# Fitting an antibody to YhbY

Let's begin with an arginine. It sits on a helix of our target, the bacterial ribosome assembly RNA-binding protein YhbY, where our starting antibody Fv meets it with acidic side chains and a tyrosine ring. Every structure and outcome here comes from computation, with nothing measured.

Our target: MKSDQKKLLRAQAHALKPVVITGQAGLSEAVLNEINLALEHHELIKVRLNAADREARKEMSDRICTELKAELVQTLGHIAVIYRLNPEKH

Our starting antibody: VH: EVQLVQSGAEVKKPGSSVKVSCKASGGTFRDLDFSWVRQAPGQGLEWMGVIFVYNGIPNYAQKFQGRVTITADESTSTAYMELSSLRSEDTAVYYCARKEEDDDGPPYWGQGTLVTVSS VL: NFMLTQPHSVSESPGKTVTISCTRSSGSIGDLTIQWYQQRPGSAPTTVIYEAKHRASGVPDRFSGSIDSSSNSASLTISGLKTEDEADYYCQSDDHVDFIEVFGGGTKLTVL

Numbering runs sequentially along each chain, and antibody residues are marked heavy or light. Our arginine is target R10. Each candidate is built on the best design so far, the template, and compared with it.

## 1. Heavy E101D + light H54Y

Heavy E101, in CDR-H3, salt-bridges target R10, hydrogen-bonds to target Q74 and packs against both. Light H54, in CDR-L2, only grazes target R54.

Note that this pair improves predicted affinity, so it becomes the template. The shorter aspartate keeps the polar contacts but loses the packing, while the tyrosine lies against target R54 and hydrogen-bonds to its backbone. That may explain the gain, though neither replacement is tested alone.

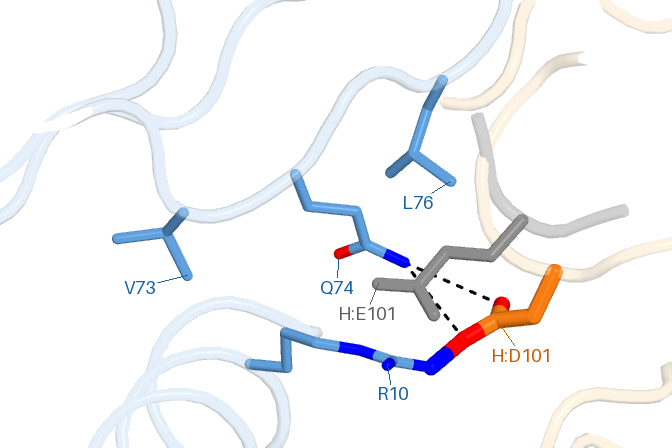
Heavy E101D beside target R10 and Q74, with the old side chain gray, the new one orange and the target blue. Here and below, any dashes link polar atoms that lie close in one sampled model; some don't hold up in repeat predictions, and the text doesn't count them.

## 2. Heavy R30S + heavy D101E

Heavy R30, in CDR-H1, sits near another positive charge, target K7. Heavy D101 holds target R10 and Q74.

The prediction is that these replacements likely favor complex formation, and we keep both. The restored glutamate has the same partners, and heavy D103 gains hydrogen bonds to target R54 and G77. Serine merely brushes target K7, plausibly relieving repulsion.

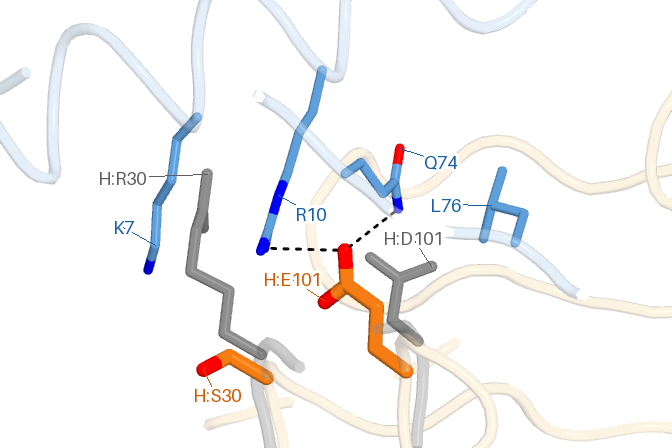
Heavy R30S + D101E near target K7, R10 and Q74.

## 3. Light H96N + light V97W

Now to CDR-L3, where light H96 rests on target L76 and G77, and light V97 on target P18 and I79.

In models of the complex, this variant binds far less favorably than the template, which stays. It has no reliable placement, so we can only suspect lost packing or crowding by the tryptophan.

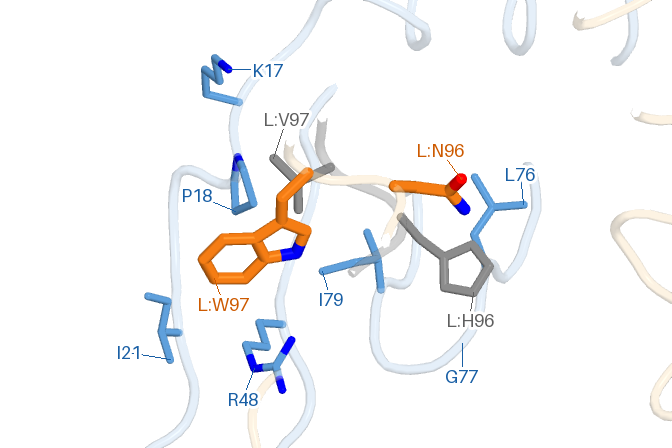
Light H96N + V97W near target P18, L76, G77 and I79.

## 4. Heavy Y54H + light Y50L

Heavy Y54, in CDR-H2, covers target R10 and A11 and hydrogen-bonds to the arginine's backbone. Light Y50, in the framework, skims target R54.

With this pair, the predicted hold loosens, and we keep neither. Leucine still skims target R54, but histidine hardly reaches target R10. The smaller ring probably covers the helix less well.

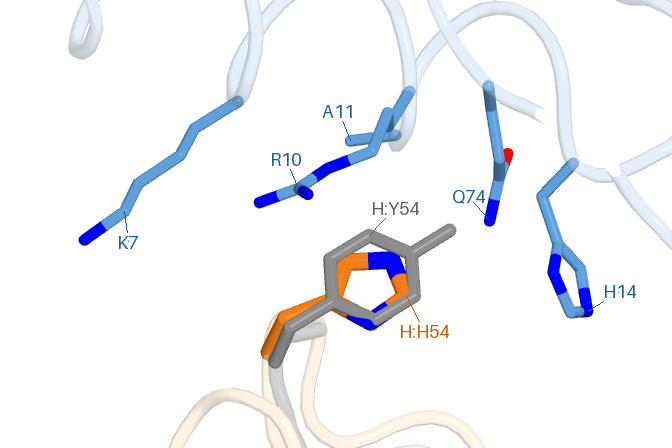
Heavy Y54H beside target R10, A11 and H14.

## 5. Light L32D

Light L32, in CDR-L1, has only a glancing contact with target H78.

This replacement improves predicted affinity and joins the template. Aspartate forms a salt bridge with target R48, and the backbone of light D31 now hydrogen-bonds to target H78. Here a single change earns the credit, presumably because pairing charges outweighs some packing lost nearby.

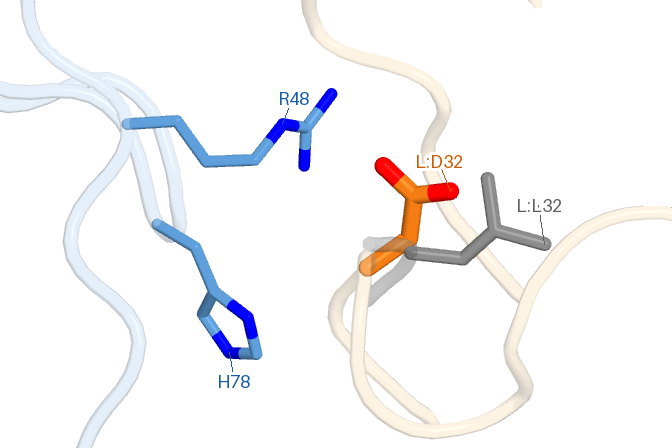
Light L32D with target R48 and H78.

## 6. Light V97K

Light V97 leans on target P18, and its backbone hydrogen-bonds to target K17.

Lysine is predicted to disfavor complex formation, so valine stays. Those contacts survive and cannot explain the drop. Perhaps a positive charge is unwelcome beside target K17.

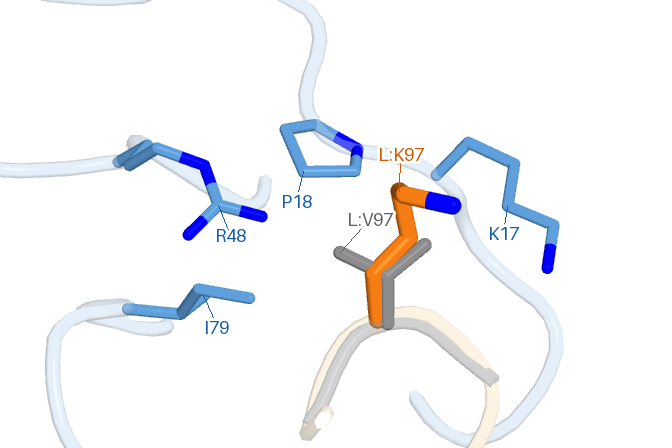
Light V97K beside target K17 and P18.

## 7. Light Y54H + light H96F

Light Y54 lies against target R54, hydrogen-bonding to its backbone and to target E55. Light H96 covers target L76 and G77.

The modelled variant binds far less favorably than the template, and we set it aside. No dependable pose emerges. Giving up the tyrosine's reach could matter, as could losing the polar ring of light H96.

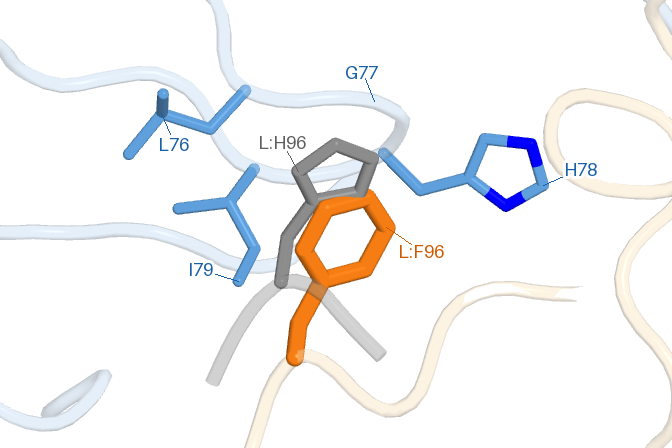
Light H96F, laid onto the template's pose, near target L76 and G77.

## 8. Light Y54F + light H96L

We stay with the tyrosine on target R54 and E55, and the histidine on target L76 and G77.

The predicted hold loosens sharply, and the template stands. Where this candidate sits is uncertain. Both new side chains lack hydrogen-bonding groups, which suggests that hydrophobic bulk alone is not enough at one position or both.

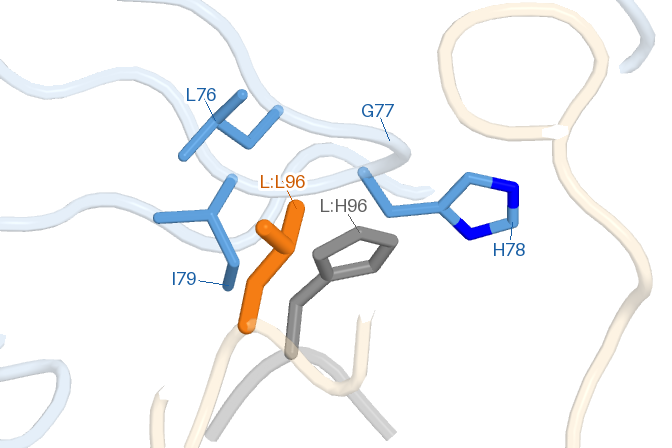
Light H96L near target L76, G77 and H78.

## 9. Light H96T + light F99S

Light H96 contacts target L76 and G77, while light F99, further along CDR-L3, presses against target H14.

Note that predicted affinity weakens greatly, so we drop the pair. We have no trustworthy structure, but trading rings for small polar side chains could strip away much of this loop's packing.

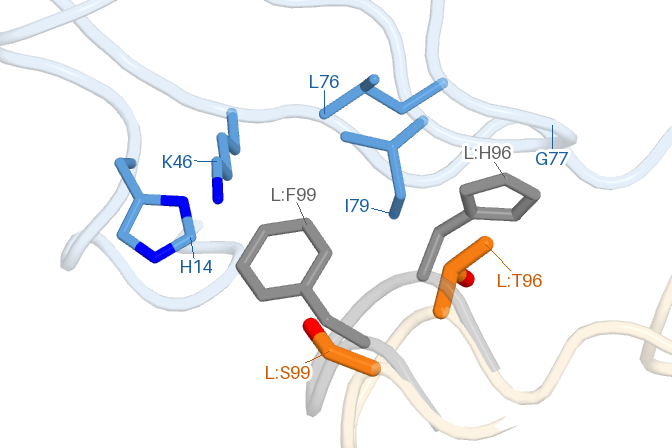
Light H96T + F99S near target H14, L76 and G77.

## 10. Light Y54K + light V97L

Light Y54 engages target R54 and E55, and light V97 meets target K17 and P18.

By the prediction, this pair strongly disfavors complex formation, and the template remains. The pose is unresolved. Lysine may be repelled by target R54, or leucine may fit poorly in the valine's place.

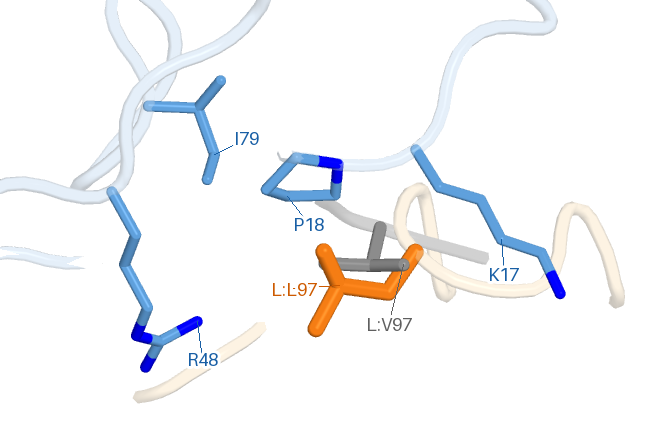
Light V97L near target K17, P18 and I79.

## 11. Heavy Y54A + light D32T

Heavy Y54 lies over target R10 and A11. Light D32 pairs with target R48.

In the computed complex, this variant binds far less favorably, and we discard it. Alanine scarcely reaches the helix, and threonine cannot form the salt bridge. New packing appears elsewhere, including heavy N55 on target A11, but apparently cannot repay those losses.

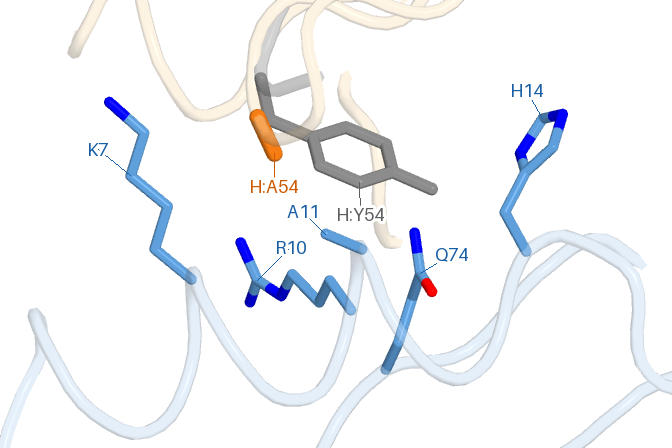
Heavy Y54A beside target K7, R10 and A11.

## 12. Light D32H + light D98V

Both aspartates make salt bridges: light D32 with target R48, and light D98, in CDR-L3, with target K17.

With these replacements, the modelled hold loosens, so the aspartates stay. The histidine's backbone hydrogen-bonds to target H78, while valine finds no lasting partner. Losing charge pairing on this basic surface is the likely cost.

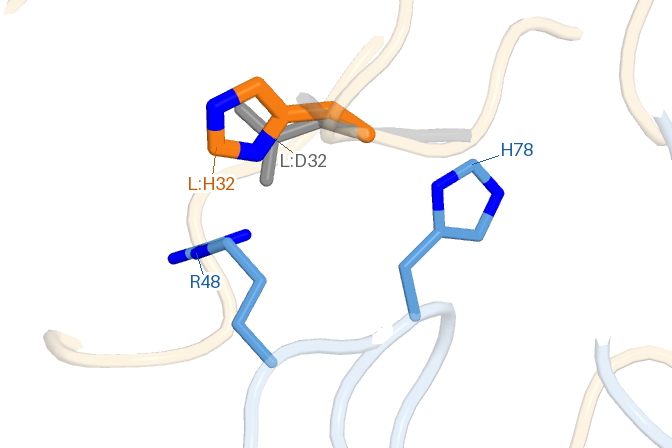
Light D32H with target R48 and H78.

## 13. Heavy Y54F + light K53T

Heavy Y54 rests on target R10 and A11. Light K53, in CDR-L2, packs and forms a salt bridge with target D53.

Predicted affinity falls steeply, and we keep the template. There is no settled pose to inspect. The missing positive charge, the missing hydroxyl or both could be responsible.

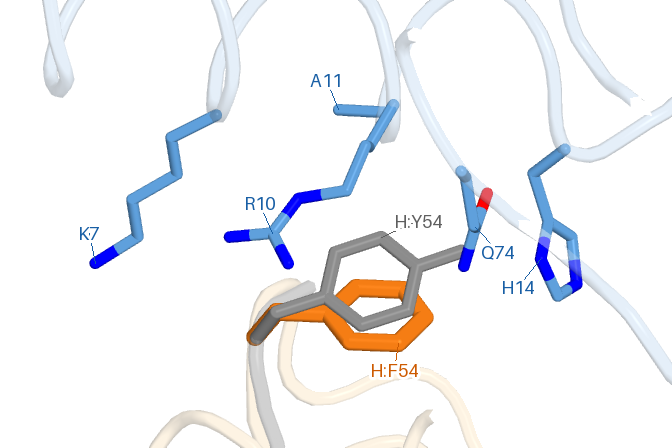
Heavy Y54F, laid onto the template's pose, near target R10, A11 and H14.

## 14. Light Y54D + light D98Y

Light Y54 contacts target R54 and E55, and light D98 pairs with target K17.

This exchange is predicted to leave complex formation about the same, so the template stays. The new aspartate salt-bridges target R54, and the new tyrosine lies against target K17. Arginine and lysine offer both a charged tip and a greasy stem, so the trades may roughly cancel.

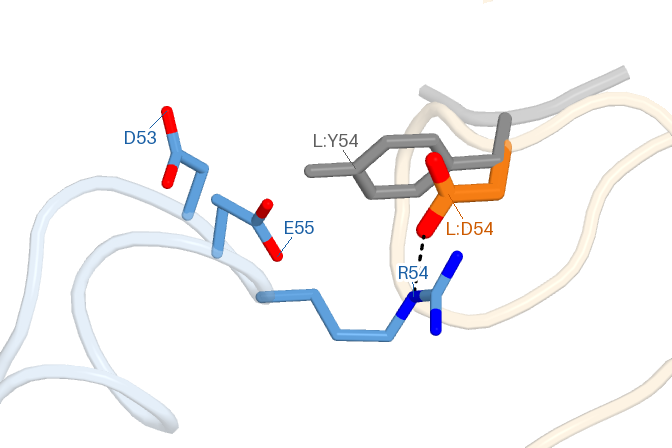
Light Y54D beside target D53, R54 and E55.

## 15. Heavy D102N + light Y54W

Heavy D102, in CDR-H3, uses backbone and side chain to hydrogen-bond to the backbone of target T75, on a strand. Light Y54 sits on target R54 and bonds to target E55.

When modelled, this variant binds far less favorably than the template, and we leave it behind. Its placement is unreliable. Asparagine may upset the bonding to the strand, or tryptophan may be too large.

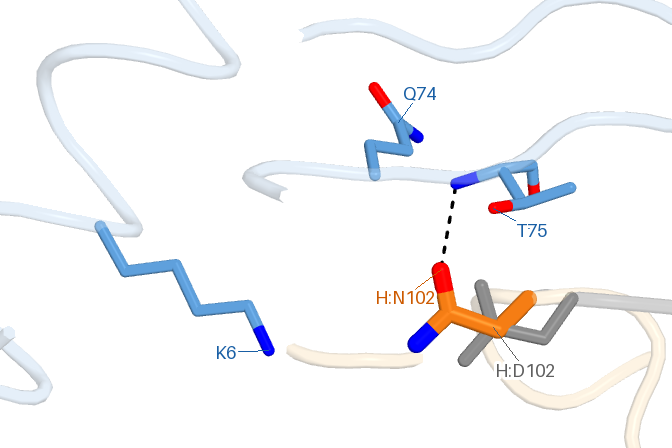
Heavy D102N near target Q74 and T75.

## 16. Heavy D33I + heavy N55S

Heavy D33, in CDR-H1, has no consistent target contact. Heavy N55, in CDR-H2, hydrogen-bonds to target H14.

With this pair, the predicted hold tightens, and we keep both. Serine gives up the hydrogen bond and isoleucine just reaches target L76, but heavy F52 now packs against that leucine. A more hydrophobic setting for it may be the benefit, though we cannot separate the replacements.

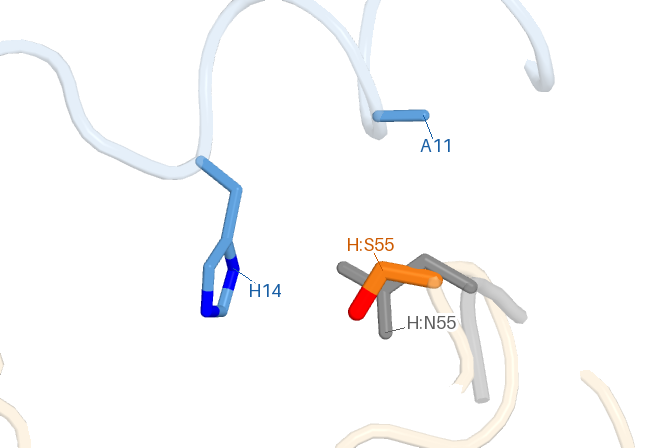
Heavy N55S beside target A11 and H14.

## What YhbY wants from a binder

Candidate 16 is our overall best, predicted to bind far better than the start, with a confidently modelled interface. It carries heavy R30S + D33I + N55S and light L32D + H54Y.

Its sequence: VH: EVQLVQSGAEVKKPGSSVKVSCKASGGTFSDLIFSWVRQAPGQGLEWMGVIFVYSGIPNYAQKFQGRVTITADESTSTAYMELSSLRSEDTAVYYCARKEEDDDGPPYWGQGTLVTVSS VL: NFMLTQPHSVSESPGKTVTISCTRSSGSIGDDTIQWYQQRPGSAPTTVIYEAKYRASGVPDRFSGSIDSSSNSASLTISGLKTEDEADYYCQSDDHVDFIEVFGGGTKLTVL

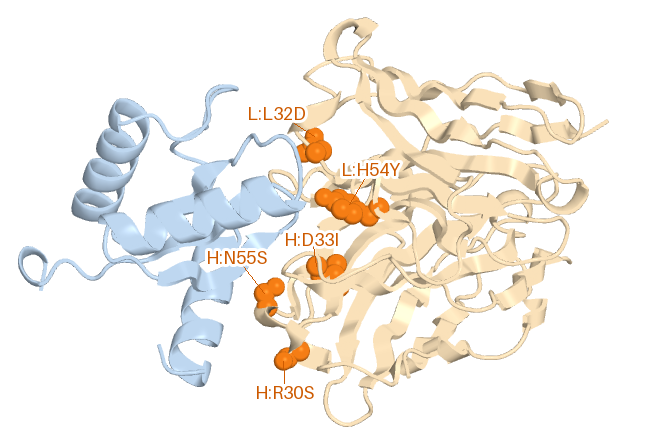
The final complex, with the target pale blue, the antibody pale orange and side chains that differ from the start as orange spheres.

So what do the predictions favor? First, complementary charge: heavy D31 and E101 facing target R10, light D32 facing target R48, light E51 facing target R57, and light D98 facing target K17. Light K53 supplies the opposite charge for target D53.

Second, they favor rings and compact hydrophobic groups. Heavy F52, Y54 and I57 and light F99 surround target H14, while light H96 rests on target L76 and light V97 fits against target P18 and I79. Light Y54 suits target R54, although aspartate does about as well there when accompanied by light D98Y. Along the strand, heavy D102 adds hydrogen bonds to target T75.

Finally, the predictions argue against positive charge near target K17, and probably target K7, and against giving up salt bridges with nothing in return. They also favor leaving heavy Y54 and light H96 alone: every candidate that replaces either fares worse, though always with a second replacement that may share the blame.